# Mutants of a minibinder against a Eubacteriales VRR-NUC domain

Target, a VRR-NUC domain from Eubacteriales: MAKTPEGKFQEQVIKYLKSLNNCWYVKIWGGGFMKSGIPDILCCIGGKFIAVELKAEGGKPSALQEYNIEKINKCGGLGYILYPNQFEQFKKEIESYDS

Starting binder: GEEIAEEFLEFLKQMVKNAKKQASTSKNPEPMKAITEAFEEFAKTAEKAFKEIVEPSKSSGESPEEVLEKLPEAAEEILMDEMLKLAKKINKNS

The two are predicted to dock like this:
């Protein structure tokens, strides 16, 4: 069950991405054996590859998560480590690519 | 052991299925078709690499149990590598 604070935030972000007209997204399987390191959500909008690692308030990214996000940025994508208080700014940035 | 491999392969199948579903409902299908094809290739490459890790275990000198303990880490490495390839493809073709 995705009832943790992070899981609730993930549901909120996915609901937002679904509302966009030109956003492709996929939720990365985070249960079972595949944890740490891989961003939680991948999306593509306006020709940009975007990867998002979600954190609940007070959560900290692992060194591997940070490293992988950095590698995505270096490849010309947009990597995010996203906390709930950054969600409104994230929406503004994503919408700039949707237009 | 086999259950972990089945979970990973099922995840790959669902990821491609979701990509195709989103592409089929898009108002701008041509860019989404290109992305879907990239994800299909990603899933095929990951599946093949994952099966090669599992199937030749006896020839490597490791027991099947030792190989299976490494599968979650190997799966993460495969997915991360393919995600980086996908990022480069999308940004080049945008």
């Amino acid at each position: 069950m995705a009832k943790t604070p992070e899981g609730k935030f993930q549901e909120q972000v996915i609901k937002y991405l679904k509302s966009l007209n030109n956003c492709w997204y996929v939720k990365i399987w985070g249960g079972g054996f595949m944890k740490s390191g891989i961003p939680d959500i991948l999306c593509c909008i306006g020709g940009k590859f975007i990867a998002v690692e979600l954190k609940a308030e007070g959560g900290k990214p692992s060194a591997l998560q940070e490293y992988n996000i950095e590698k995505i940025n270096k490849c010309g994508g947009l990597g995010y480590i996203l906390y709930p208080n950054q969600f409104e700014q994230f929406k503004k940035e994503i919408e700039s690519y949707d237009s | 052991g086999e259950e972990i491999a089945e979970e990973f392969l099922e995840f790959l199948k669902q990821m491609v299925k979701n990509a195709k579903k989103q592409a089929s409902t898009s108002k701008n299908p041509e860019p989404m078709k290109a992305i879907t094809e990239a994800f299909e290739e990603f899933a095929k490459t990951a599946e093949k690499a994952f099966k090669e890790i599992v199937e030749p275990s006896k020839s490597s000198g490791e027991s099947p149990e030792e190989v299976l303990e490494k599968l979650p880490e190997a799966a993460e490495e495969i997915l991360m590598d393919e995600m980086l390839k996908l990022a480069k493809k999308i940004n080049k073709n945008s």

All structures were modelled, and every binding outcome is a prediction drawn from those models rather than a measurement.

## S94Q

Carrying S94Q, the binder was predicted to bind about as well as the template (the best design so far, here the starting sequence). Ser94, at the binder's C-terminus, had rested against target Gly47, whereas glutamine found no stable partner. This peripheral contact appeared dispensable, and the template was retained.

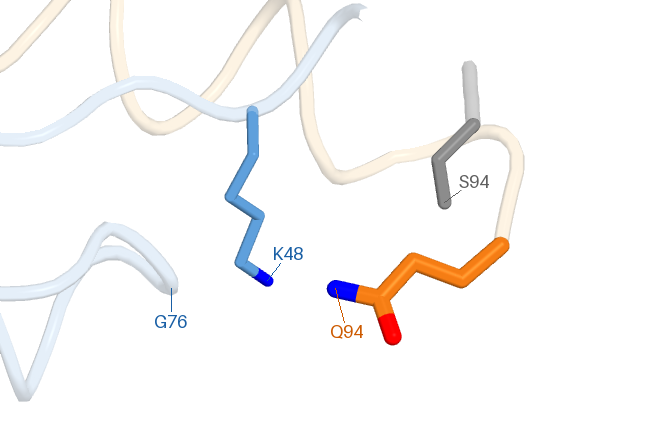
S94Q near target Lys48 and Gly76, with the old binder overlaid on the new pose (old side chain gray, new orange, target residues blue). Here and below, any dashes link polar atoms that lie close in one sampled model; the text goes by what most predictions agree on, which may be fewer bonds.

## F11Y, Q22G, T25K and L68K

The binder was altered by F11Y, Q22G, T25K and L68K, and its predicted grip tightened. In helix 1, Phe11 had packed on target Ile28 and Trp29. Tyrosine, which adds a hydroxyl to the ring, stayed on Trp29 and hydrogen-bonded to the target backbone at Lys27 and Trp29. Gly22 largely gave up glutamine's contacts with target Trp24 and Tyr25, while binder Asn18 gained hydrogen bonds to Trp24. Binder positions 25 and 68 made no steady contact before or after. No mutation could be credited alone, and all four entered the template.

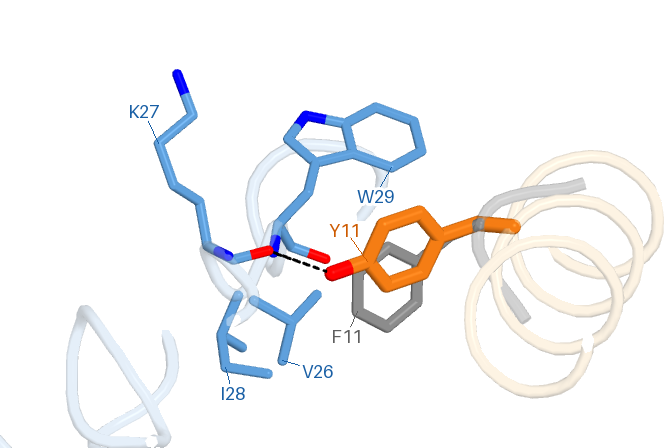
F11Y beside target Val26, Lys27, Ile28 and Trp29.

## M15L

The M15L mutant's predicted binding paralleled the template's. Leucine packed on target Val26 as methionine had, suggesting that either hydrophobic side chain suited this helix 1 site. Met15 was kept.

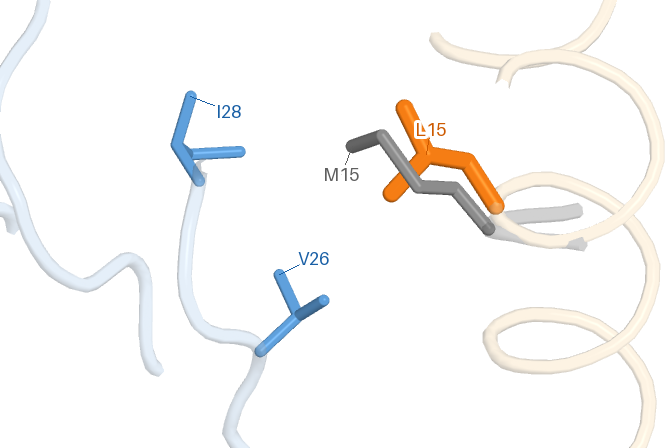
M15L beside target Val26 and Ile28.

## F50M, L71F, L84F and N91I

When F50M, L71F, L84F and N91I were introduced, predicted binding was greatly weakened, and no reliable complex emerged. Binder Phe50 and Leu71 had contacted target Phe33, Leu84 had lain against target Lys71, Ile72 and Cys75, and Asn91 had hydrogen-bonded to the target's Phe49 backbone. Isoleucine's side chain cannot form that bond, and phenylalanine may have crowded position 84, but the causes were not separable. The set was discarded.

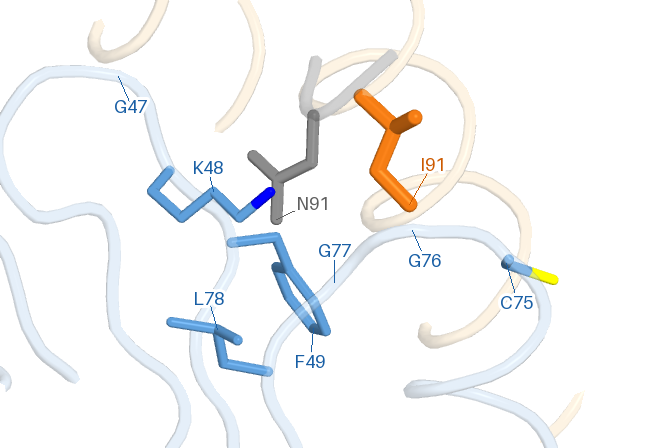
N91I near target Phe49, Cys75 and Gly76.

## M80R

With M80R engineered in, the target was predicted to find the binder a far looser partner, and no pose could be trusted. Met80, in helix 3, had packed against target Ile38, Asn68 and Ile72. A charged group was probably costly to bury between the isoleucines, and methionine stayed.

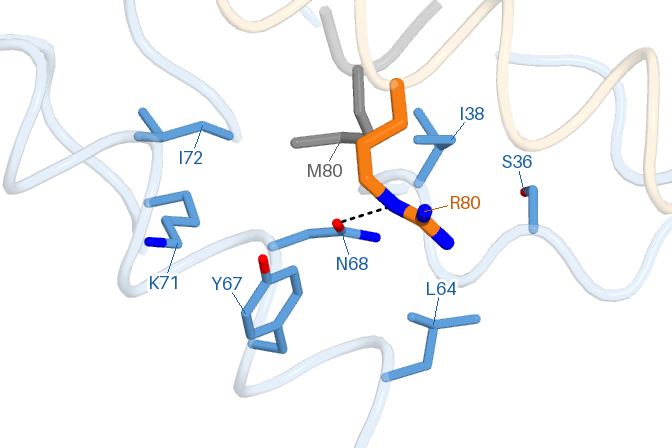
M80R among target Ile38, Asn68 and Ile72.

## S26L and M83I

Carrying S26L and M83I, the binder was predicted to be stronger than the template. Its loop residue Ser26 had only grazed target Asn22, whereas leucine packed on target Cys23 and Trp24. In helix 3, Ile83 kept methionine's contacts with target Leu42 and Phe49 and exchanged Pro39 for Ile72. Better hydrophobic packing at either site may have outweighed hydrogen bonds lost by binder Tyr11 and Asn18. Both mutations were carried forward.

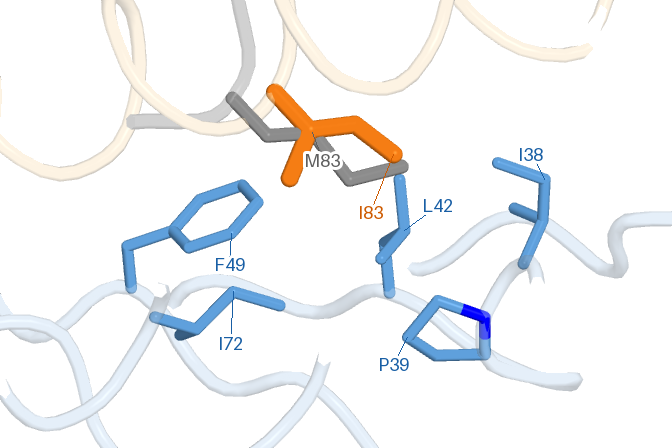
M83I among target Pro39, Leu42, Phe49 and Ile72.

## L84R

The binder was altered by L84R, which greatly loosened its predicted grip and left no credible pose. Leu84 had packed on Lys71 and Ile72 of a target helix. Arginine probably fitted this nonpolar contact less well and brought like charge near Lys71. It was not adopted.

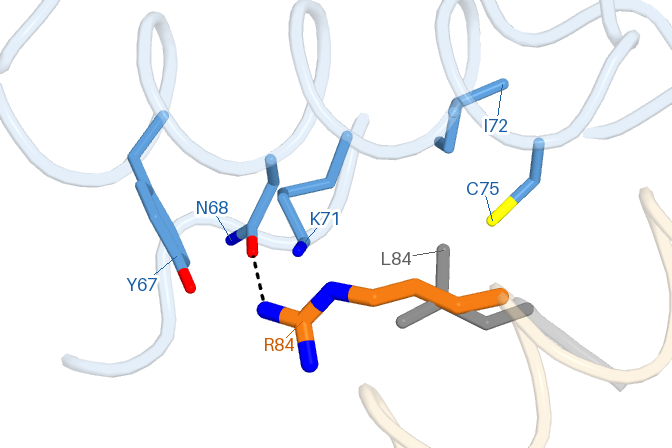
L84R facing target Lys71, Ile72 and Cys75.

## I35A and L86A

The mutant with I35A and L86A fell far short of the template in predicted binding. In helix 2, Ala35 still touched target Trp24, as isoleucine had, but in helix 3, Ala86 lost leucine's contact with target Phe49. The shorter side chains presumably covered these aromatic rings poorly or weakened the binder's own core. Neither was kept.

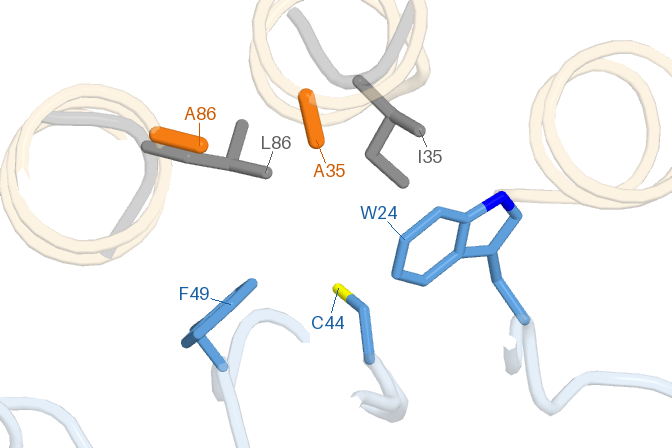
I35A and L86A near target Trp24, Cys44 and Phe49.

## Y11F and E76K

When Y11F and E76K were introduced, predicted binding weakened sharply. Tyr11 had hydrogen-bonded to the target's Trp29 backbone and packed on Trp29, Gly30, Phe33 and Met34, but phenylalanine reached only Ile28. In helix 3, Glu76 had contacted target Lys35 and Ile38, whereas lysine touched only Ser36. The missing hydroxyl, the charge reversal near Lys35, or both could have been responsible. The template stood.

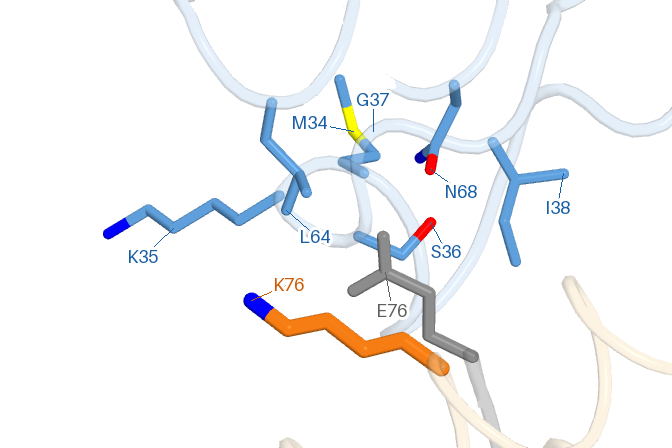
E76K near target Lys35, Ser36 and Ile38.

## A19I, I35R, A75E and K88R

With A19I, I35R, A75E and K88R engineered in, the binder was predicted to be a much looser partner, without a dependable pose. Binder Ala19 had formed a backbone hydrogen bond with target Trp24, on which Ile35 also packed. Binder Ala75 had brushed target Phe33 and Met34, and Lys88 had lain on target Cys75. Added bulk or charge beside these hydrophobic residues was a plausible cause, though no mutation was isolated. All were dropped.

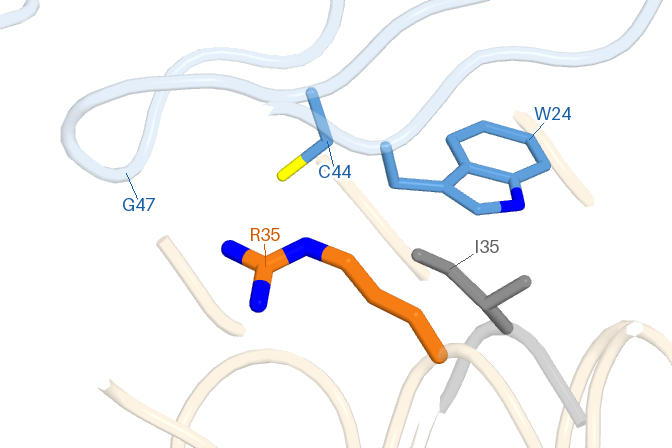
I35R near target Trp24, Cys44 and Gly47, with the mutant overlaid on the earlier design's pose.

## N91H

Carrying N91H, the binder was predicted to be weaker than the template. Asn91, late in helix 3, had hydrogen-bonded to the target backbone at Phe49 and Gly76, whereas histidine merely packed on Gly76. The compact amide seemed better shaped to reach these backbone groups, and was retained.

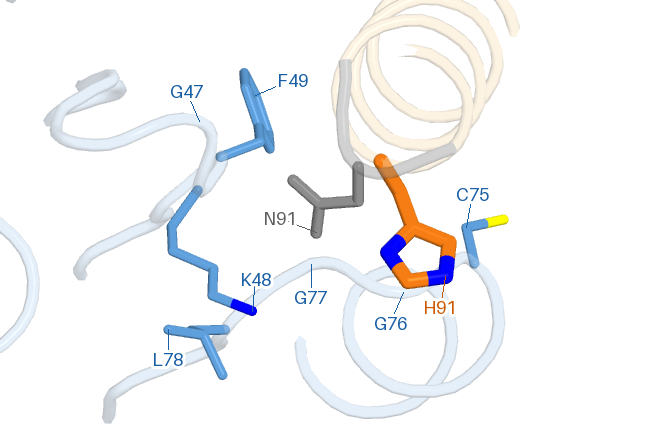
N91H near target Phe49 and Gly76.

## E76M

The binder was altered by E76M, and its predicted grip loosened. Methionine kept glutamate's contact with target Ile38 but traded Lys35 for Met34. Extra nonpolar contact apparently did not replace an acidic group near the lysine, so Glu76 remained.

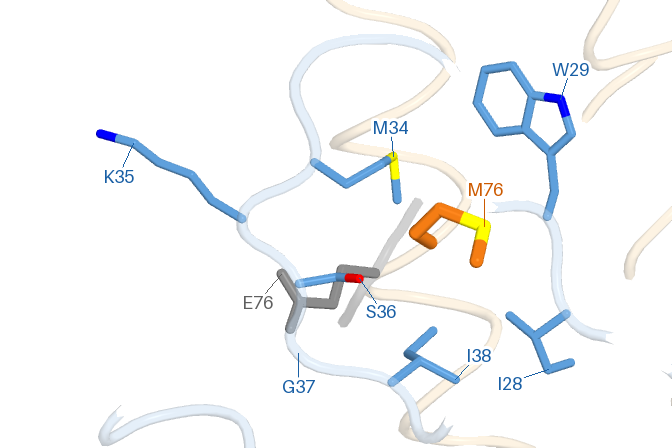
E76M beside target Met34, Lys35 and Ile38.

## P72K

The P72K mutant outperformed the template in predicted binding. Binder Pro72 had touched target Phe33 and Met34, and lysine kept only Phe33. Meanwhile, binder Glu76 gained a hydrogen bond to the target's Ser36 backbone, and Leu84 regained target Cys75. Because proline disrupts helical hydrogen bonding, its removal may have let helix 3 seat better. This mutant became the template.

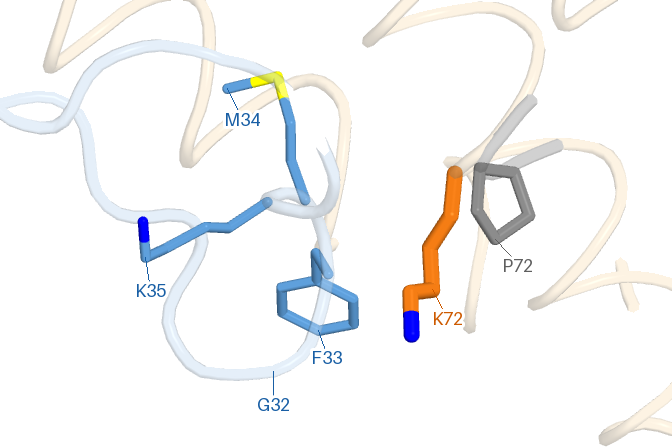
P72K beside target Gly32, Phe33 and Met34.

## M80T and N91W

When M80T and N91W were introduced, predicted binding dropped steeply. The shorter Thr80 touched target Ile38 but lost methionine's reach to Asn68 and Ile72. Trp91 packed on target Cys75 and Gly76 and hydrogen-bonded to the Gly76 backbone, but lacked asparagine's bond to Phe49. Either loss could have mattered, and both mutations were rejected.

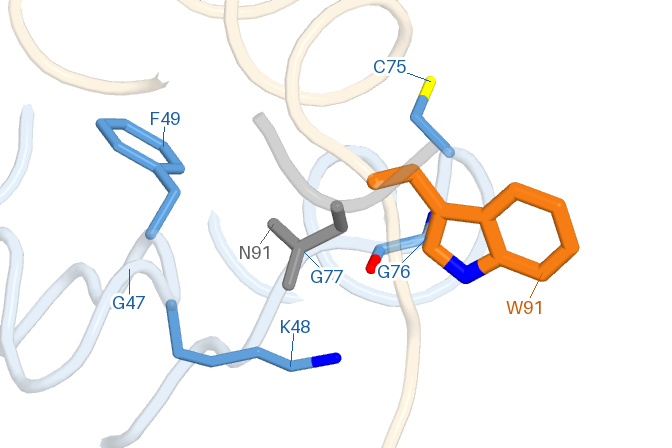
N91W near target Phe49, Cys75 and Gly76.

## E76I and L84R

With E76I and L84R engineered in, the target was predicted to find the binder a looser partner. Ile76 packed on target Phe33, Ser36 and Ile38 but could not reproduce glutamate's hydrogen bonds to the Lys35 and Ser36 backbone. Arg84 kept target Lys71 and Cys75 but lost Ile72. The contacts did not explain why this decline was milder than with L84R alone on an earlier template. Neither mutation was kept.

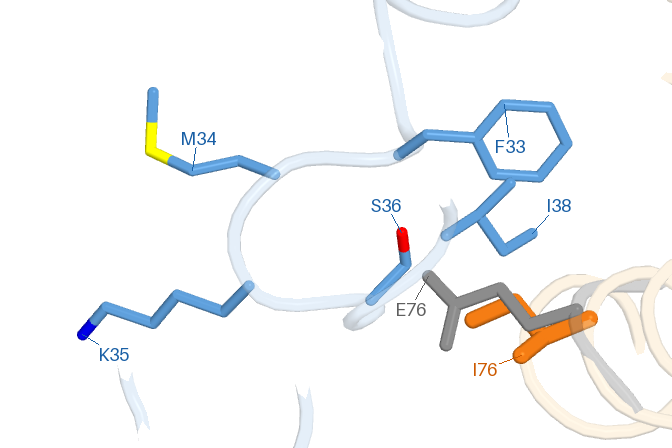
E76I beside target Phe33, Lys35, Ser36 and Ile38.

## F8A and N18Q

Carrying F8A and N18Q, the binder was predicted to be stronger than the template. In helix 1, Ala8 kept phenylalanine's contact with target Phe33 but not with Met34. Asn18 no longer had a steady partner, whereas the longer glutamine hydrogen-bonded to target Trp29, on which binder Gln14 now packed. The new bond or reduced crowding may have helped, and both mutations joined the template.

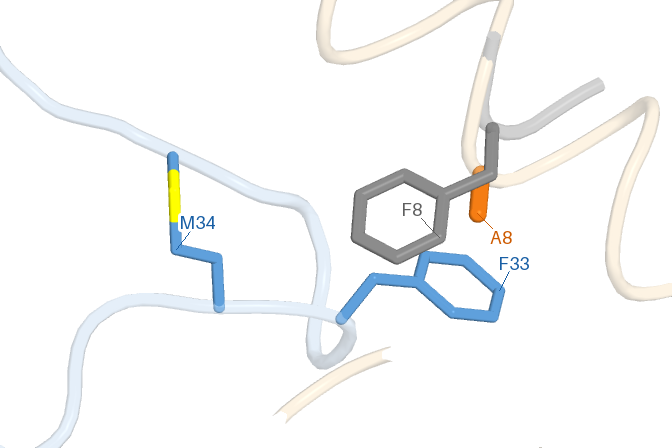
F8A beside target Phe33 and Met34.

## A8G and A75N

The binder was altered by A8G and A75N, and its predicted grip stayed about the same. Gly8 nearly lost alanine's contact with target Phe33. Binder Asn75, replacing an alanine that only skimmed the target, hydrogen-bonded to the Phe33 backbone and packed on Met34. These effects may have cancelled, and the template was unchanged.

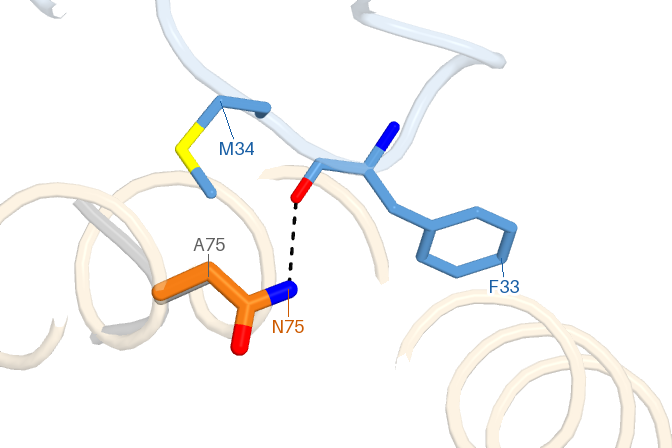
A75N beside target Phe33 and Met34.

## Final design and target preferences

The best design carried F8A, F11Y, N18Q, Q22G, T25K, S26L, L68K, P72K and M83I. Its interface was modelled with confidence, and it was predicted to bind far better than the starting binder.

Final binder: GEEIAEEALEYLKQMVKQAKKGASKLKNPEPMKAITEAFEEFAKTAEKAFKEIVEPSKSSGESPEEVKEKLKEAAEEILMDEILKLAKKINKNS

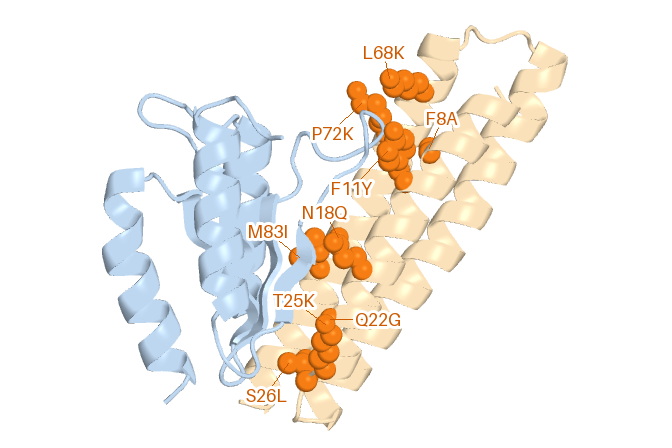
The final complex, with the target pale blue, the binder pale orange and side chains differing from the start as orange spheres.

The predictions favored hydrophobic side chains in helix 3: Met80, Ile83 and Leu84 around target Ile72, and Leu86 on target Phe49. Binder Leu26 and Ile35 similarly covered target Trp24. Along the target loop from Ile28 to Met34, the favored combination was Ala8, Tyr11 and Gln18, with methionine or leucine at binder position 15. Several of these preferences rested on grouped mutations.

The models also favored glutamate at binder position 76 near target Lys35, asparagine at 91 for backbone hydrogen bonds, and lysine over proline at 72. They disfavored arginine at binder positions 80 and 84, hydrophobic or basic replacements at 76, bulkier residues at 91, and shortening Ile35 and Leu86 together.